# Antibody Fv variants against a gliding motility-associated protein

The starting design is an antibody Fv modelled against a gliding motility-associated C-terminal domain-containing protein from Bacteroidota, possibly a single domain of it. All structures and binding effects here come from computation, not from experiment.

Target: MIQNETEETEIRQPTFSIPNIFTPNGDNINDFFVIEQIPDIESSHLYIYNLSGRVLYEKMNYKNDWNGNHLPDGVYLYIYKFIYKGNEFIRKGTLTIKRR

Starting design: VH: QVQLTESGPGLVAPSQSLSITCTVSGFSLTSADVHWVRQPPGKGLEWLVVIESDGSTAYNSALKSRLSISKDNSKSQVFLKMNSLQTDDTAMYYCARLGNRYYWGQGTTLTVSS VL: DIELTQSPATLSVTPGDSVSLSCRASQSIGAFLHWYQQKSHESPRLLIKYAKYLQSGIPSRFSGSGSGTDFTLSINSVETEDFGMYFCQQSELNPWTFGGGTKLEIK

The two are predicted to dock like this:
């Protein structure tokens, strides 16, 4: 097999942590929604939705500084769109806000 | 090799409907998004609509009442329909795979004229 | 909708000149900006994706820069095959939008 028949190198989605829960109760433990930062992310966009699909929070180039505002405790959805090494990737999941 | 090919009616009277088919090869419609873009003669490009790999869609808000998109994954075909054509809908219509890799069809001309 | 404003509308140059083409977005789009070349009677050809990533097969005399609202396509030492239209396009927000284009022509 000639290597030239598969010339394009596929950039794979990077591995990093996005939590499914945080506890913004002011105790300095998990008070913010923190996405693990890795090198080579050029740009990102975070969206937080309620279960009916309404956008409640969005942020270009999220800085790990969102405390859930005054949203009630409960289950929400996130979409995290980002550019990594010239390719776009999307992570999706659920997010639980629990103060008590 | 990736290829996208548009086929459509060429000439249509005002108020009629447009149906254009994009036939793809070299990739699966379940693994890539397909977009439609048009270009009036001598003018710039206008994005129309996307159908995503999972079947989700998003439309140009100015045109959404007249547009619909669907696909048949097993036939490798994407279908664009536009109703209530007017003369200013005259354009080259392209289908394209726009994502981590970028592939454009050659386009098909639509002329809307009496 | 996000408006992309390209300038200049026309750029007349002699082969060998170096040029810069501007694209300005009406709101921040991060790095979700792409550059295309289009020659007469052809489909658009992707040059640069995500502001600065040169595509395979595109000559290294092409480069892109910028983030947020201000973006630049640069061509170092224009060659005769470079004449044609250049468009920017954003993919941050639906609907995706294109700039009005810059025509690069021989002086």
């Amino acid at each position: 097999m000639i290597q030239n028949e598969t010339e394009e190198t596929e950039i794979r989605q990077p591995t990093f942590s996005i939590p499914n829960i945080f506890t913004p109760n002011g105790d300095n433990i998990n008070d913010f929604f923190v996405i693990e930062q890795i090198p080579d992310i050029e740009s990102s966009h975070l969206y937080i939705y309620n279960l009916s699909g309404r956008v409640l929070y969005e942020k270009m180039n999220y800085k790990n500084d969102w405390n859930g505002n005054h949203l009630p405790d409960g289950v929400y959805l996130y979409i995290y769109k980002f550019i990594y090494k010239g390719n776009e990737f999307i992570r999706k999941g659920t997010l639980t806000i629990k103060r008590r | 090799q990736v290829q996208l090919t548009e086929s459509g009616p060429g000439l249509v009277a005002p108020s009629q409907s447009l149906s254009i088919t994009c036939t793809v090869s070299g990739f699966s419609l379940t693994s890539a998004d397909v977009h439609w873009v048009r270009q009036p003669p001598g003018k710039g490009l206008e994005w129309l609509v996307v159908i995503e790999s999972d079947g989700s869609t998003a439309y140009n808000s100015a045109l959404k009442s007249r547009l619909s998109i669907s696909k048949d994954n097993s036939k490798s075909q994407v279908f664009l329909k536009m109703n209530s054509l007017q003369t200013d809908d005259t354009a080259m219509y392209y289908c394209a795979r726009l994502g981590n890799r970028y592939y454009w069809g050659q386009g098909t001309t639509l002329t809307v004229s009496s | 909708d996000i408006e992309l404003t390209q300038s200049p509308a026309t750029l007349s140059v002699t082969p060998g000149d170096s040029v810069s083409l501007s694209c300005r977005a009406s709101q921040s789009i991060g790095a979700f900006l792409h550059w295309y070349q289009q020659k007469s009677h052809e489909s658009p050809r992707l040059l640069i994706k995500y502001a600065k990533y040169l595509q395979s097969g595109i000559p290294s005399r092409f480069s892109g820069s910028g983030s947020g609202t201000d973006f630049t396509l640069s061509i170092n030492s224009v060659e005769t095959e470079d004449f044609g239209m250049y468009f920017c396009q954003q993919s941050e927000l639906n609907p995706w939008t294109f700039g009005g284009g810059t025509k690069l022509e021989i002086k």

Residues are numbered sequentially along each chain, not by an antibody scheme. VH and VL mark the antibody's residues.

VL makes most of the contact. VL Phe32 and Tyr50 lie against target residues from Lys81 to Glu88, where two strands meet in a short loop. VL Lys52 and Tyr53 reach target Glu42, while VL Glu92 sits by target His45, Met60 and Lys81. VL Lys49 and VH Asn100 both meet target Asn87. Each variant is compared with the template, the best design up to that point.

1. VL Y53L replaces a CDR-L2 tyrosine that hydrogen-bonds to target Glu42 and rests against Glu42, Lys85 and Gly86. Predicted affinity falls sharply, and the starting design remains the template. The variant has no reliable placement on the target. Leucine offers neither a flat ring nor a polar group, which probably suits this polar site poorly.

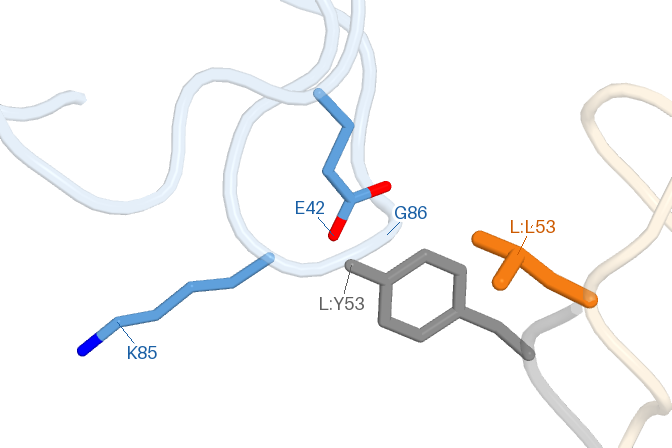
VL Y53L beside target Glu42, Lys85 and Gly86, with the old side chain gray, the new one orange and target residues blue. The close-ups each come from a single predicted structure, whose polar contacts are dashed; only those that persist from model to model count as bonds in the text.

2. VL E92L changes a CDR-L3 glutamate that hydrogen-bonds to target His45, touches Met60, and holds Lys81 by both a salt bridge and a backbone hydrogen bond. The modelled interaction gets stronger, making this the template. VL Leu92 lies against target His45 and Met60 and keeps the backbone bond, while VL Phe32 gains contact with target Phe82. A neutral side chain may be worth more than the salt bridge because a charge is costly to shield from water beside methionine.

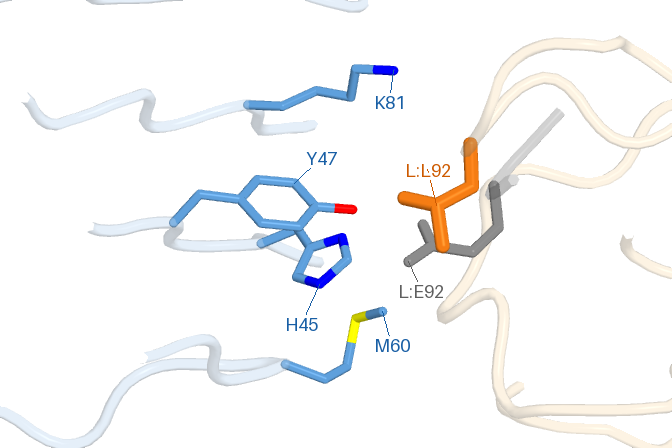
VL E92L with target His45, Tyr47, Met60 and Lys81.

3. VL Y53H replaces the tyrosine that, in this template, touches only target Lys85 and Gly86. Predicted affinity rises, and the replacement is carried forward. VL His53 hydrogen-bonds to target Glu42 and rests against it and Gly86, although VL Lys52 loses its salt bridge to Glu42. The smaller ring probably puts a hydrogen-bond donor at a good distance from the carboxylate while keeping a flat face for packing.

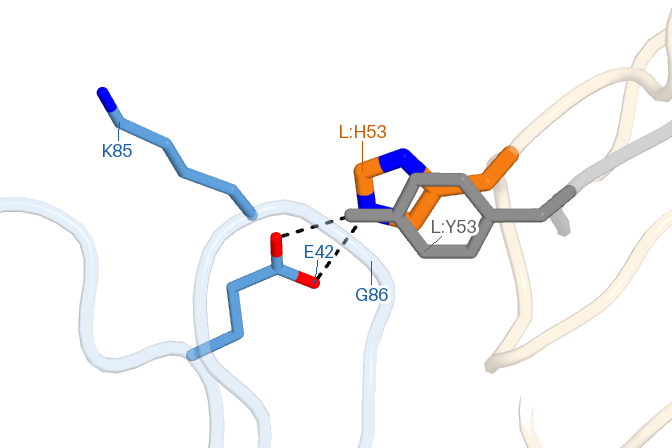
VL Y53H with target Glu42, Lys85 and Gly86.

4. VH R101Y exchanges a CDR-H3 arginine that only grazes target Glu8. Predicted affinity holds about level, so the template is kept. VH Tyr101 contacts target Glu8 and Ile11 and hydrogen-bonds to the Thr9 backbone, but VH Trp104 and Gln106 lose their contacts with the target's N-terminus. Gains and losses may cancel, or this end of the target may contribute little.

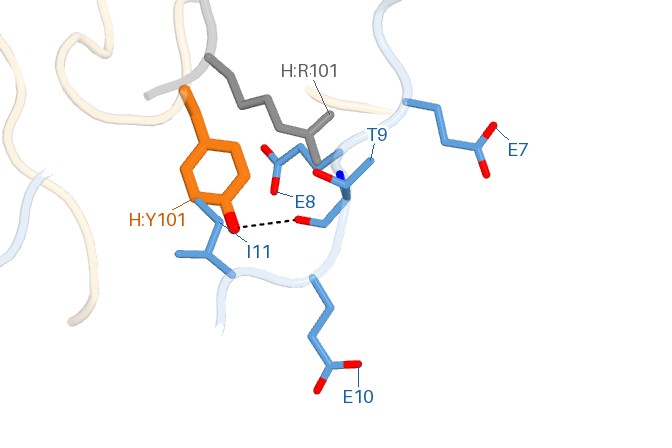
VH R101Y with target residues Glu7 through Ile11.

5. VH N100S/VL S28F alters an asparagine that lies against target Asn87 and hydrogen-bonds to the Glu88 backbone, and a serine that brushes target Met60. The modelled interaction gets much weaker, and neither replacement is kept. VH Ser100 hardly reaches Asn87 and loses the bond. VL Phe28 settles against Met60, but VL Phe32 and Leu92 lose their hold on target Lys81. Either the shorter VH side chain or the added VL bulk could be responsible.

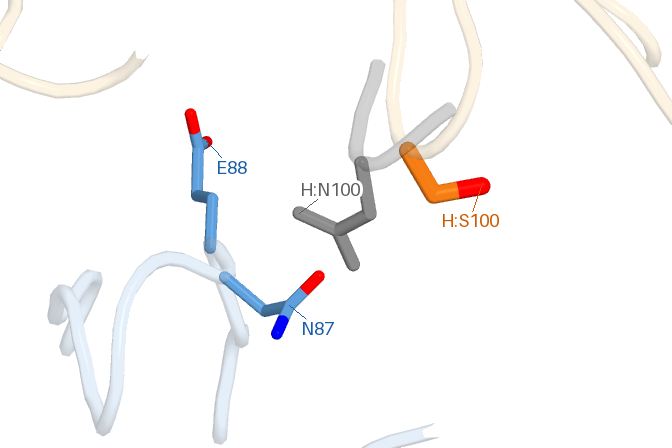
VH N100S with target Asn87 and Glu88.

6. VH N100S/VL F32Q pairs the same asparagine replacement with a change to the phenylalanine that covers target Lys81, Ile83 and Glu88. There is a steep fall in predicted affinity, and the template stands. No dependable binding arrangement emerges. Glutamine is probably a poor cover for Ile83, though both replacements affect residues that meet Glu88 and their effects cannot be separated.

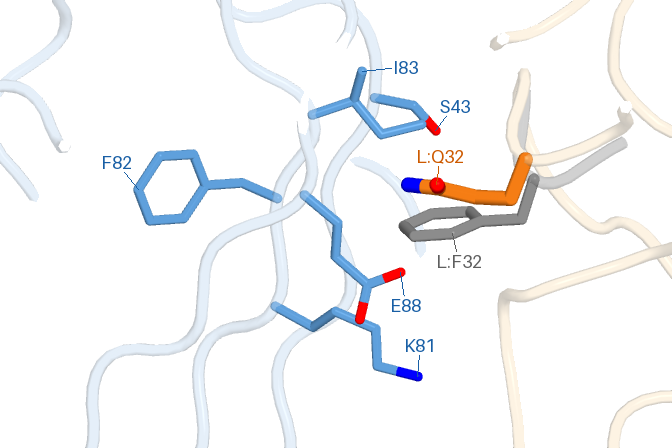
VL F32Q, laid onto the template's pose, with target Ser43, Lys81, Phe82, Ile83 and Glu88.

7. VH N100S/R101N changes neighbours in CDR-H3, one touching target Asn87 and Glu88 and the other just reaching Glu8. The modelled interaction gets weaker, and the variant is set aside. Neither new residue holds a steady contact, and VH Trp104 and Gln106 leave the target's N-terminus. Since VH position 101 tolerates tyrosine, the loss of VH Asn100 is the likelier cause, but it is not tested alone.

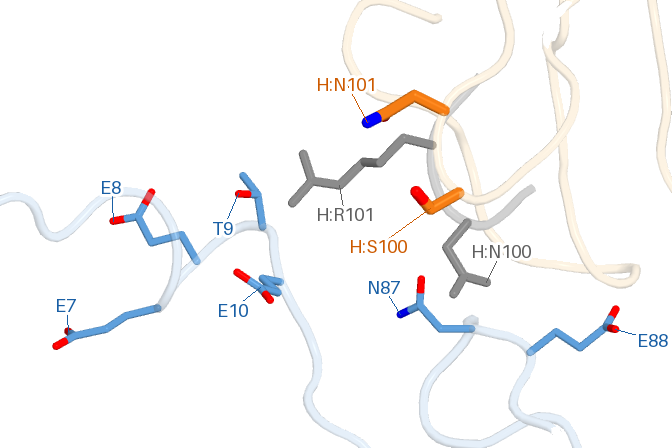
VH N100S/R101N with target Glu7 through Glu10, Asn87 and Glu88.

8. VL H53Q replaces the histidine that bonds to target Glu42 and rests on Gly86. Predicted affinity falls a long way, so histidine stays. The complex cannot be modelled with confidence. Glutamine can also donate a hydrogen bond, which suggests that polarity is not enough and the rigid ring matters too.

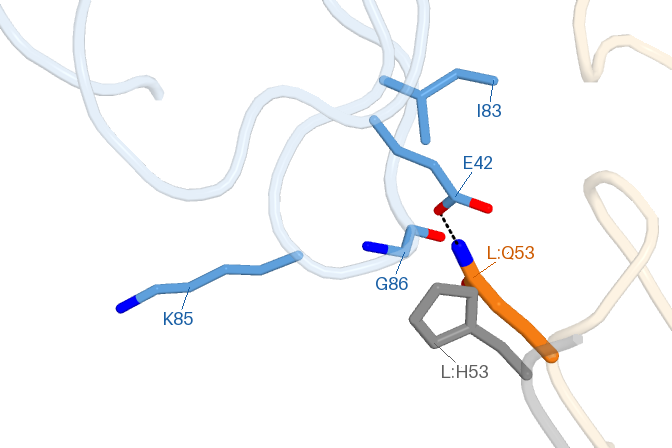
VL H53Q with target Glu42, Ile83, Lys85 and Gly86.

9. VL A31I enlarges a CDR-L1 alanine whose backbone hydrogen-bonds to target Ser43. The template is retained, as the modelled interaction gets weaker. VL Ile31 touches target Glu42, Ser43 and Ile83, and the salt bridge from VL Lys52 to Glu42 returns. However, the backbone bond disappears and VL Phe32 loses target Lys81. The larger side chain probably holds the loop too far from the target.

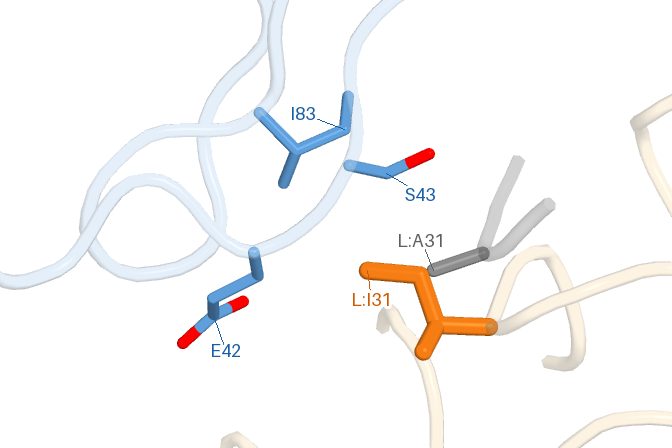
VL A31I with target Glu42, Ser43 and Ile83.

10. VL G30T/H53G replaces a glycine that skims target Ser43 and Met60, and the histidine at target Glu42 and Gly86. Predicted affinity falls heavily, leaving the template in place. The variant finds no convincing position on the target. Removing the ring fits the earlier losses at VL position 53, but threonine might also strain or crowd CDR-L1.

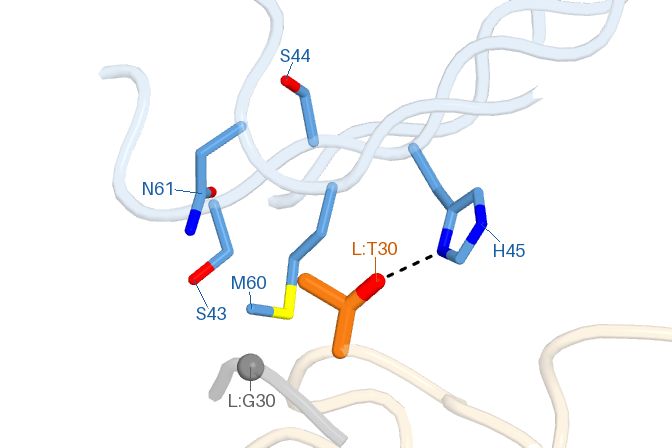
VL G30T with target Ser43, Ser44, His45, Met60 and Asn61.

11. VH Y103N/VL F32H changes a tyrosine resting on target Gln3 and the phenylalanine over target Lys81, Ile83 and Glu88. The modelled interaction gets far weaker, and the pair is dropped. VH Asn103 only brushes target Gln3 and Glu5. VL His32 keeps Ile83 and hydrogen-bonds to Glu88, but it loses Lys81, and VL Tyr50 loses its own bond to Glu88. A polar ring may compete with that tyrosine, although the VH replacement could contribute.

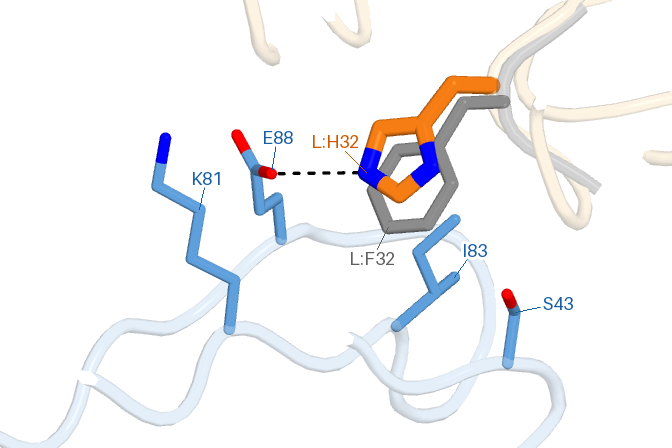
VL F32H with target Ser43, Lys81, Ile83 and Glu88.

12. VL F32Y/H53F swaps the ring over target Lys81, Ile83 and Glu88 and the ring bonded to target Glu42. The result is a large fall in predicted affinity, with no change of template. VL Tyr32 gains a hydrogen bond to Glu88 but gives up Lys81. VL Phe53 rests on target Lys85 and Gly86 and cannot bond to Glu42, which pairs with VL Lys52 again. Either loss may matter, and keeping both positions aromatic is not sufficient.

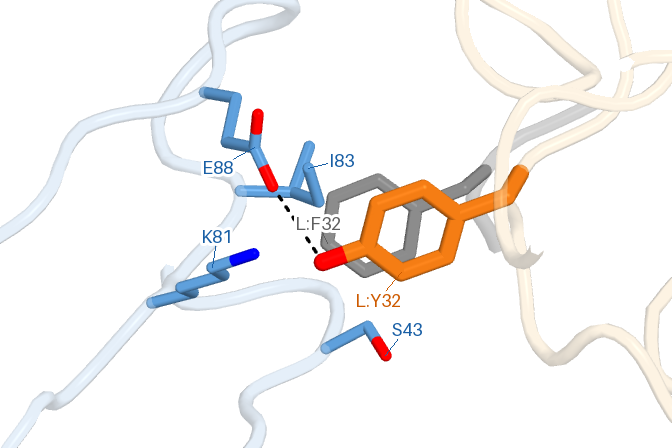
VL F32Y with target Ser43, Lys81, Ile83 and Glu88.

13. VH Y103H/VL L92N replaces the tyrosine on target Gln3 and the leucine against target His45 and Met60. The modelled interaction is essentially unchanged, and the template carries on. VH His103 only grazes target Thr6. VL Asn92 hydrogen-bonds to His45 and keeps the backbone bond to target Lys81. Unless the two replacements offset each other, VL position 92 seems to benefit more from being uncharged than from being hydrophobic.

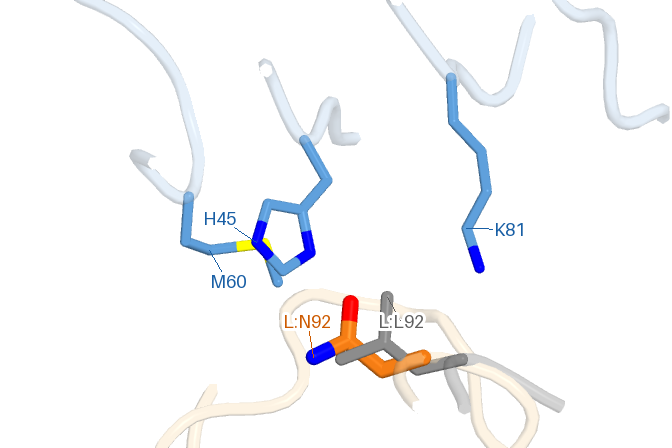
VL L92N with target His45, Met60 and Lys81.

14. VL L93I reshapes a leucine in faint contact with target His45 and Tyr47. Predicted affinity hardly moves, and leucine is retained. VL Ile93 still just reaches Tyr47. With so little contact, the side chain's branching probably makes little difference.

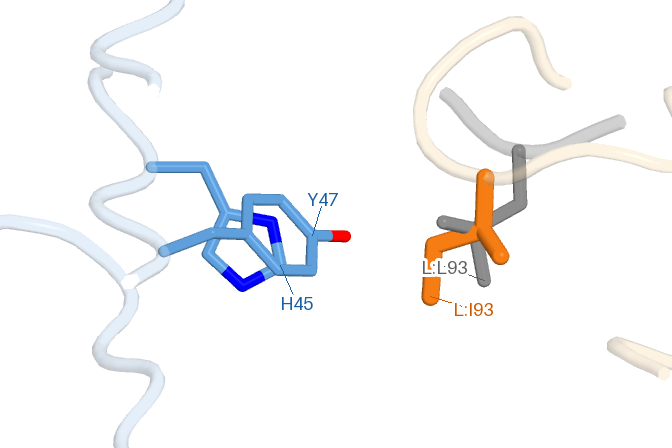
VL L93I with target His45 and Tyr47.

15. VL A31L returns to the alanine whose backbone bonds to target Ser43. Predicted affinity falls, so the template keeps alanine. VL Leu31 presses against target Glu42 and Ser43, and the backbone bond is lost, as with isoleucine. Two differently branched side chains give the same result, pointing to size as the likely problem.

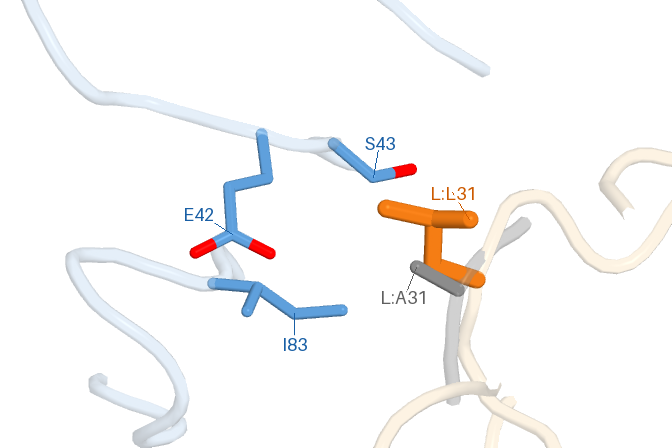
VL A31L with target Glu42, Ser43 and Ile83.

16. VL F32A/S91N changes the phenylalanine over target Lys81, Ile83 and Glu88, and a serine lightly touching Lys81 and Glu88. The modelled interaction gets much weaker, and the variant is discarded. Its position on the target is uncertain. Alanine probably leaves a gap at the centre of the interface that the new asparagine cannot fill, though neither replacement is isolated.

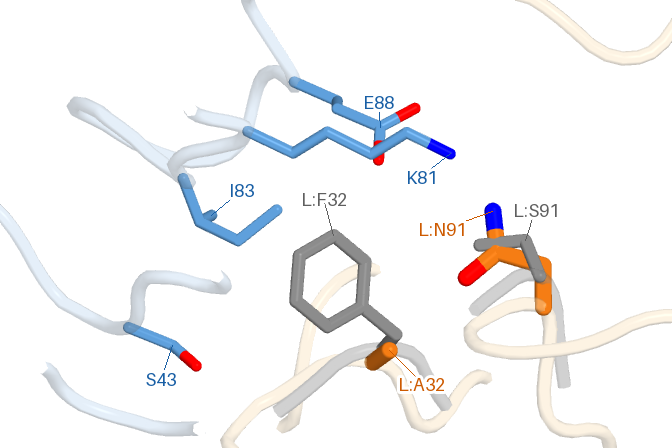
VL F32A/S91N with target Ser43, Lys81, Ile83 and Glu88.

17. VH G99K/VL W96Y replaces a CDR-H3 glycine and a CDR-L3 tryptophan, neither in steady contact with the target. Predicted affinity rises substantially, and the variant becomes the template. VH Lys99 lies against target Glu88, and VH Asn100 now packs there too. A positive charge should suit this glutamate, although no salt bridge is seen. VL Tyr96 makes no steady target contact but might help the loops settle, so the gain belongs to the pair.

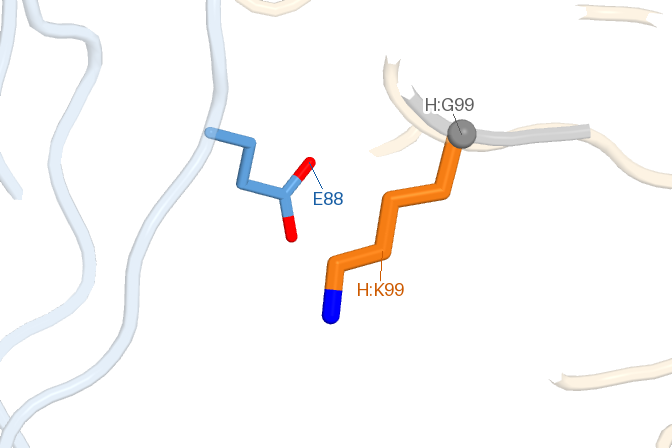
VH G99K with target Glu88.

18. VL F32A/S91L replaces the phenylalanine, now touching target Lys81, Phe82, Ile83 and Glu88, and the serine, whose backbone now bonds to Lys81. Predicted affinity falls steeply, and the template is unchanged. VL Ala32 barely reaches Ile83, and VL Leu91 only brushes Glu88. The Fv shifts, and VH Lys99 and Asn100 lose their contacts with the target's Asn87 and Glu88. This suggests that the two VL positions help seat VH as well.

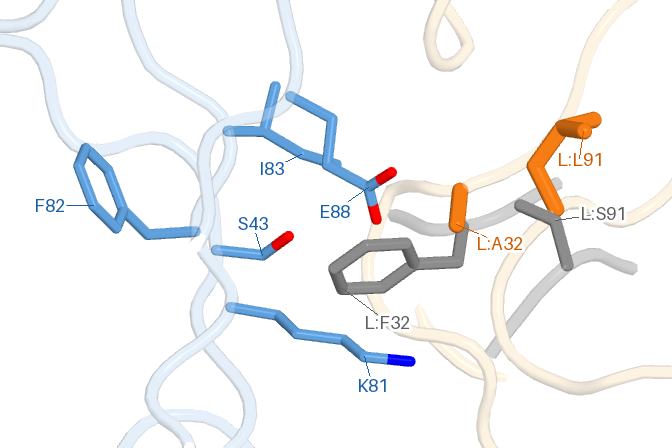
VL F32A/S91L with target Ser43, Lys81, Phe82, Ile83 and Glu88.

The best design overall is variant 17, which carries VH G99K and VL Y53H/E92L/W96Y. Its predicted affinity is far above that of the start, and its interface is modelled with confidence.

Final design: VH: QVQLTESGPGLVAPSQSLSITCTVSGFSLTSADVHWVRQPPGKGLEWLVVIESDGSTAYNSALKSRLSISKDNSKSQVFLKMNSLQTDDTAMYYCARLKNRYYWGQGTTLTVSS VL: DIELTQSPATLSVTPGDSVSLSCRASQSIGAFLHWYQQKSHESPRLLIKYAKHLQSGIPSRFSGSGSGTDFTLSINSVETEDFGMYFCQQSLLNPYTFGGGTKLEIK

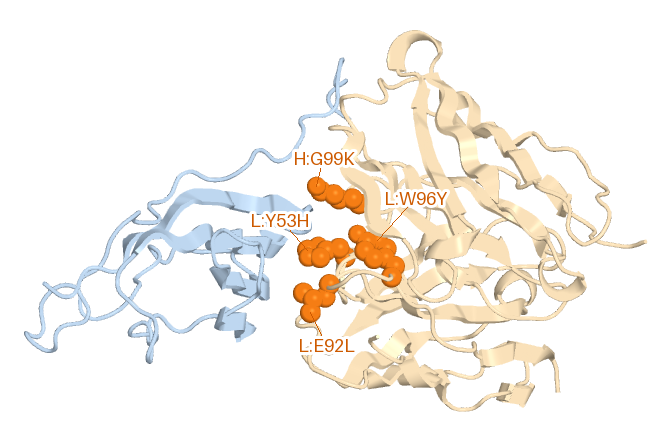
The final complex, with the target pale blue, the Fv pale orange and side chains that differ from the start as orange spheres.

The predictions favor an interface centred on target Lys81 through Glu88. VL Phe32 covers Lys81, Phe82 and Ile83, and VL Tyr50 hydrogen-bonds to Glu88. VH Asn100 bonds to the Glu88 backbone, with VH Lys99 alongside, favored together with VL Tyr96. On the flanks, the predictions favor a small polar ring at VL 53 for target Glu42, a small residue at VL 31 for the backbone bond to target Ser43, and an uncharged residue at VL 92 beside target His45 and Met60.

They disfavor bulk at VL 31 and leucine or glutamine at VL 53. Every variant replacing VL Phe32 or VH Asn100 also has lower predicted affinity, though each carries a second replacement. Changes at VL 93 or facing the target's N-terminal stretch offer no predicted gain, and added contacts tend not to pay when they displace existing ones at the centre.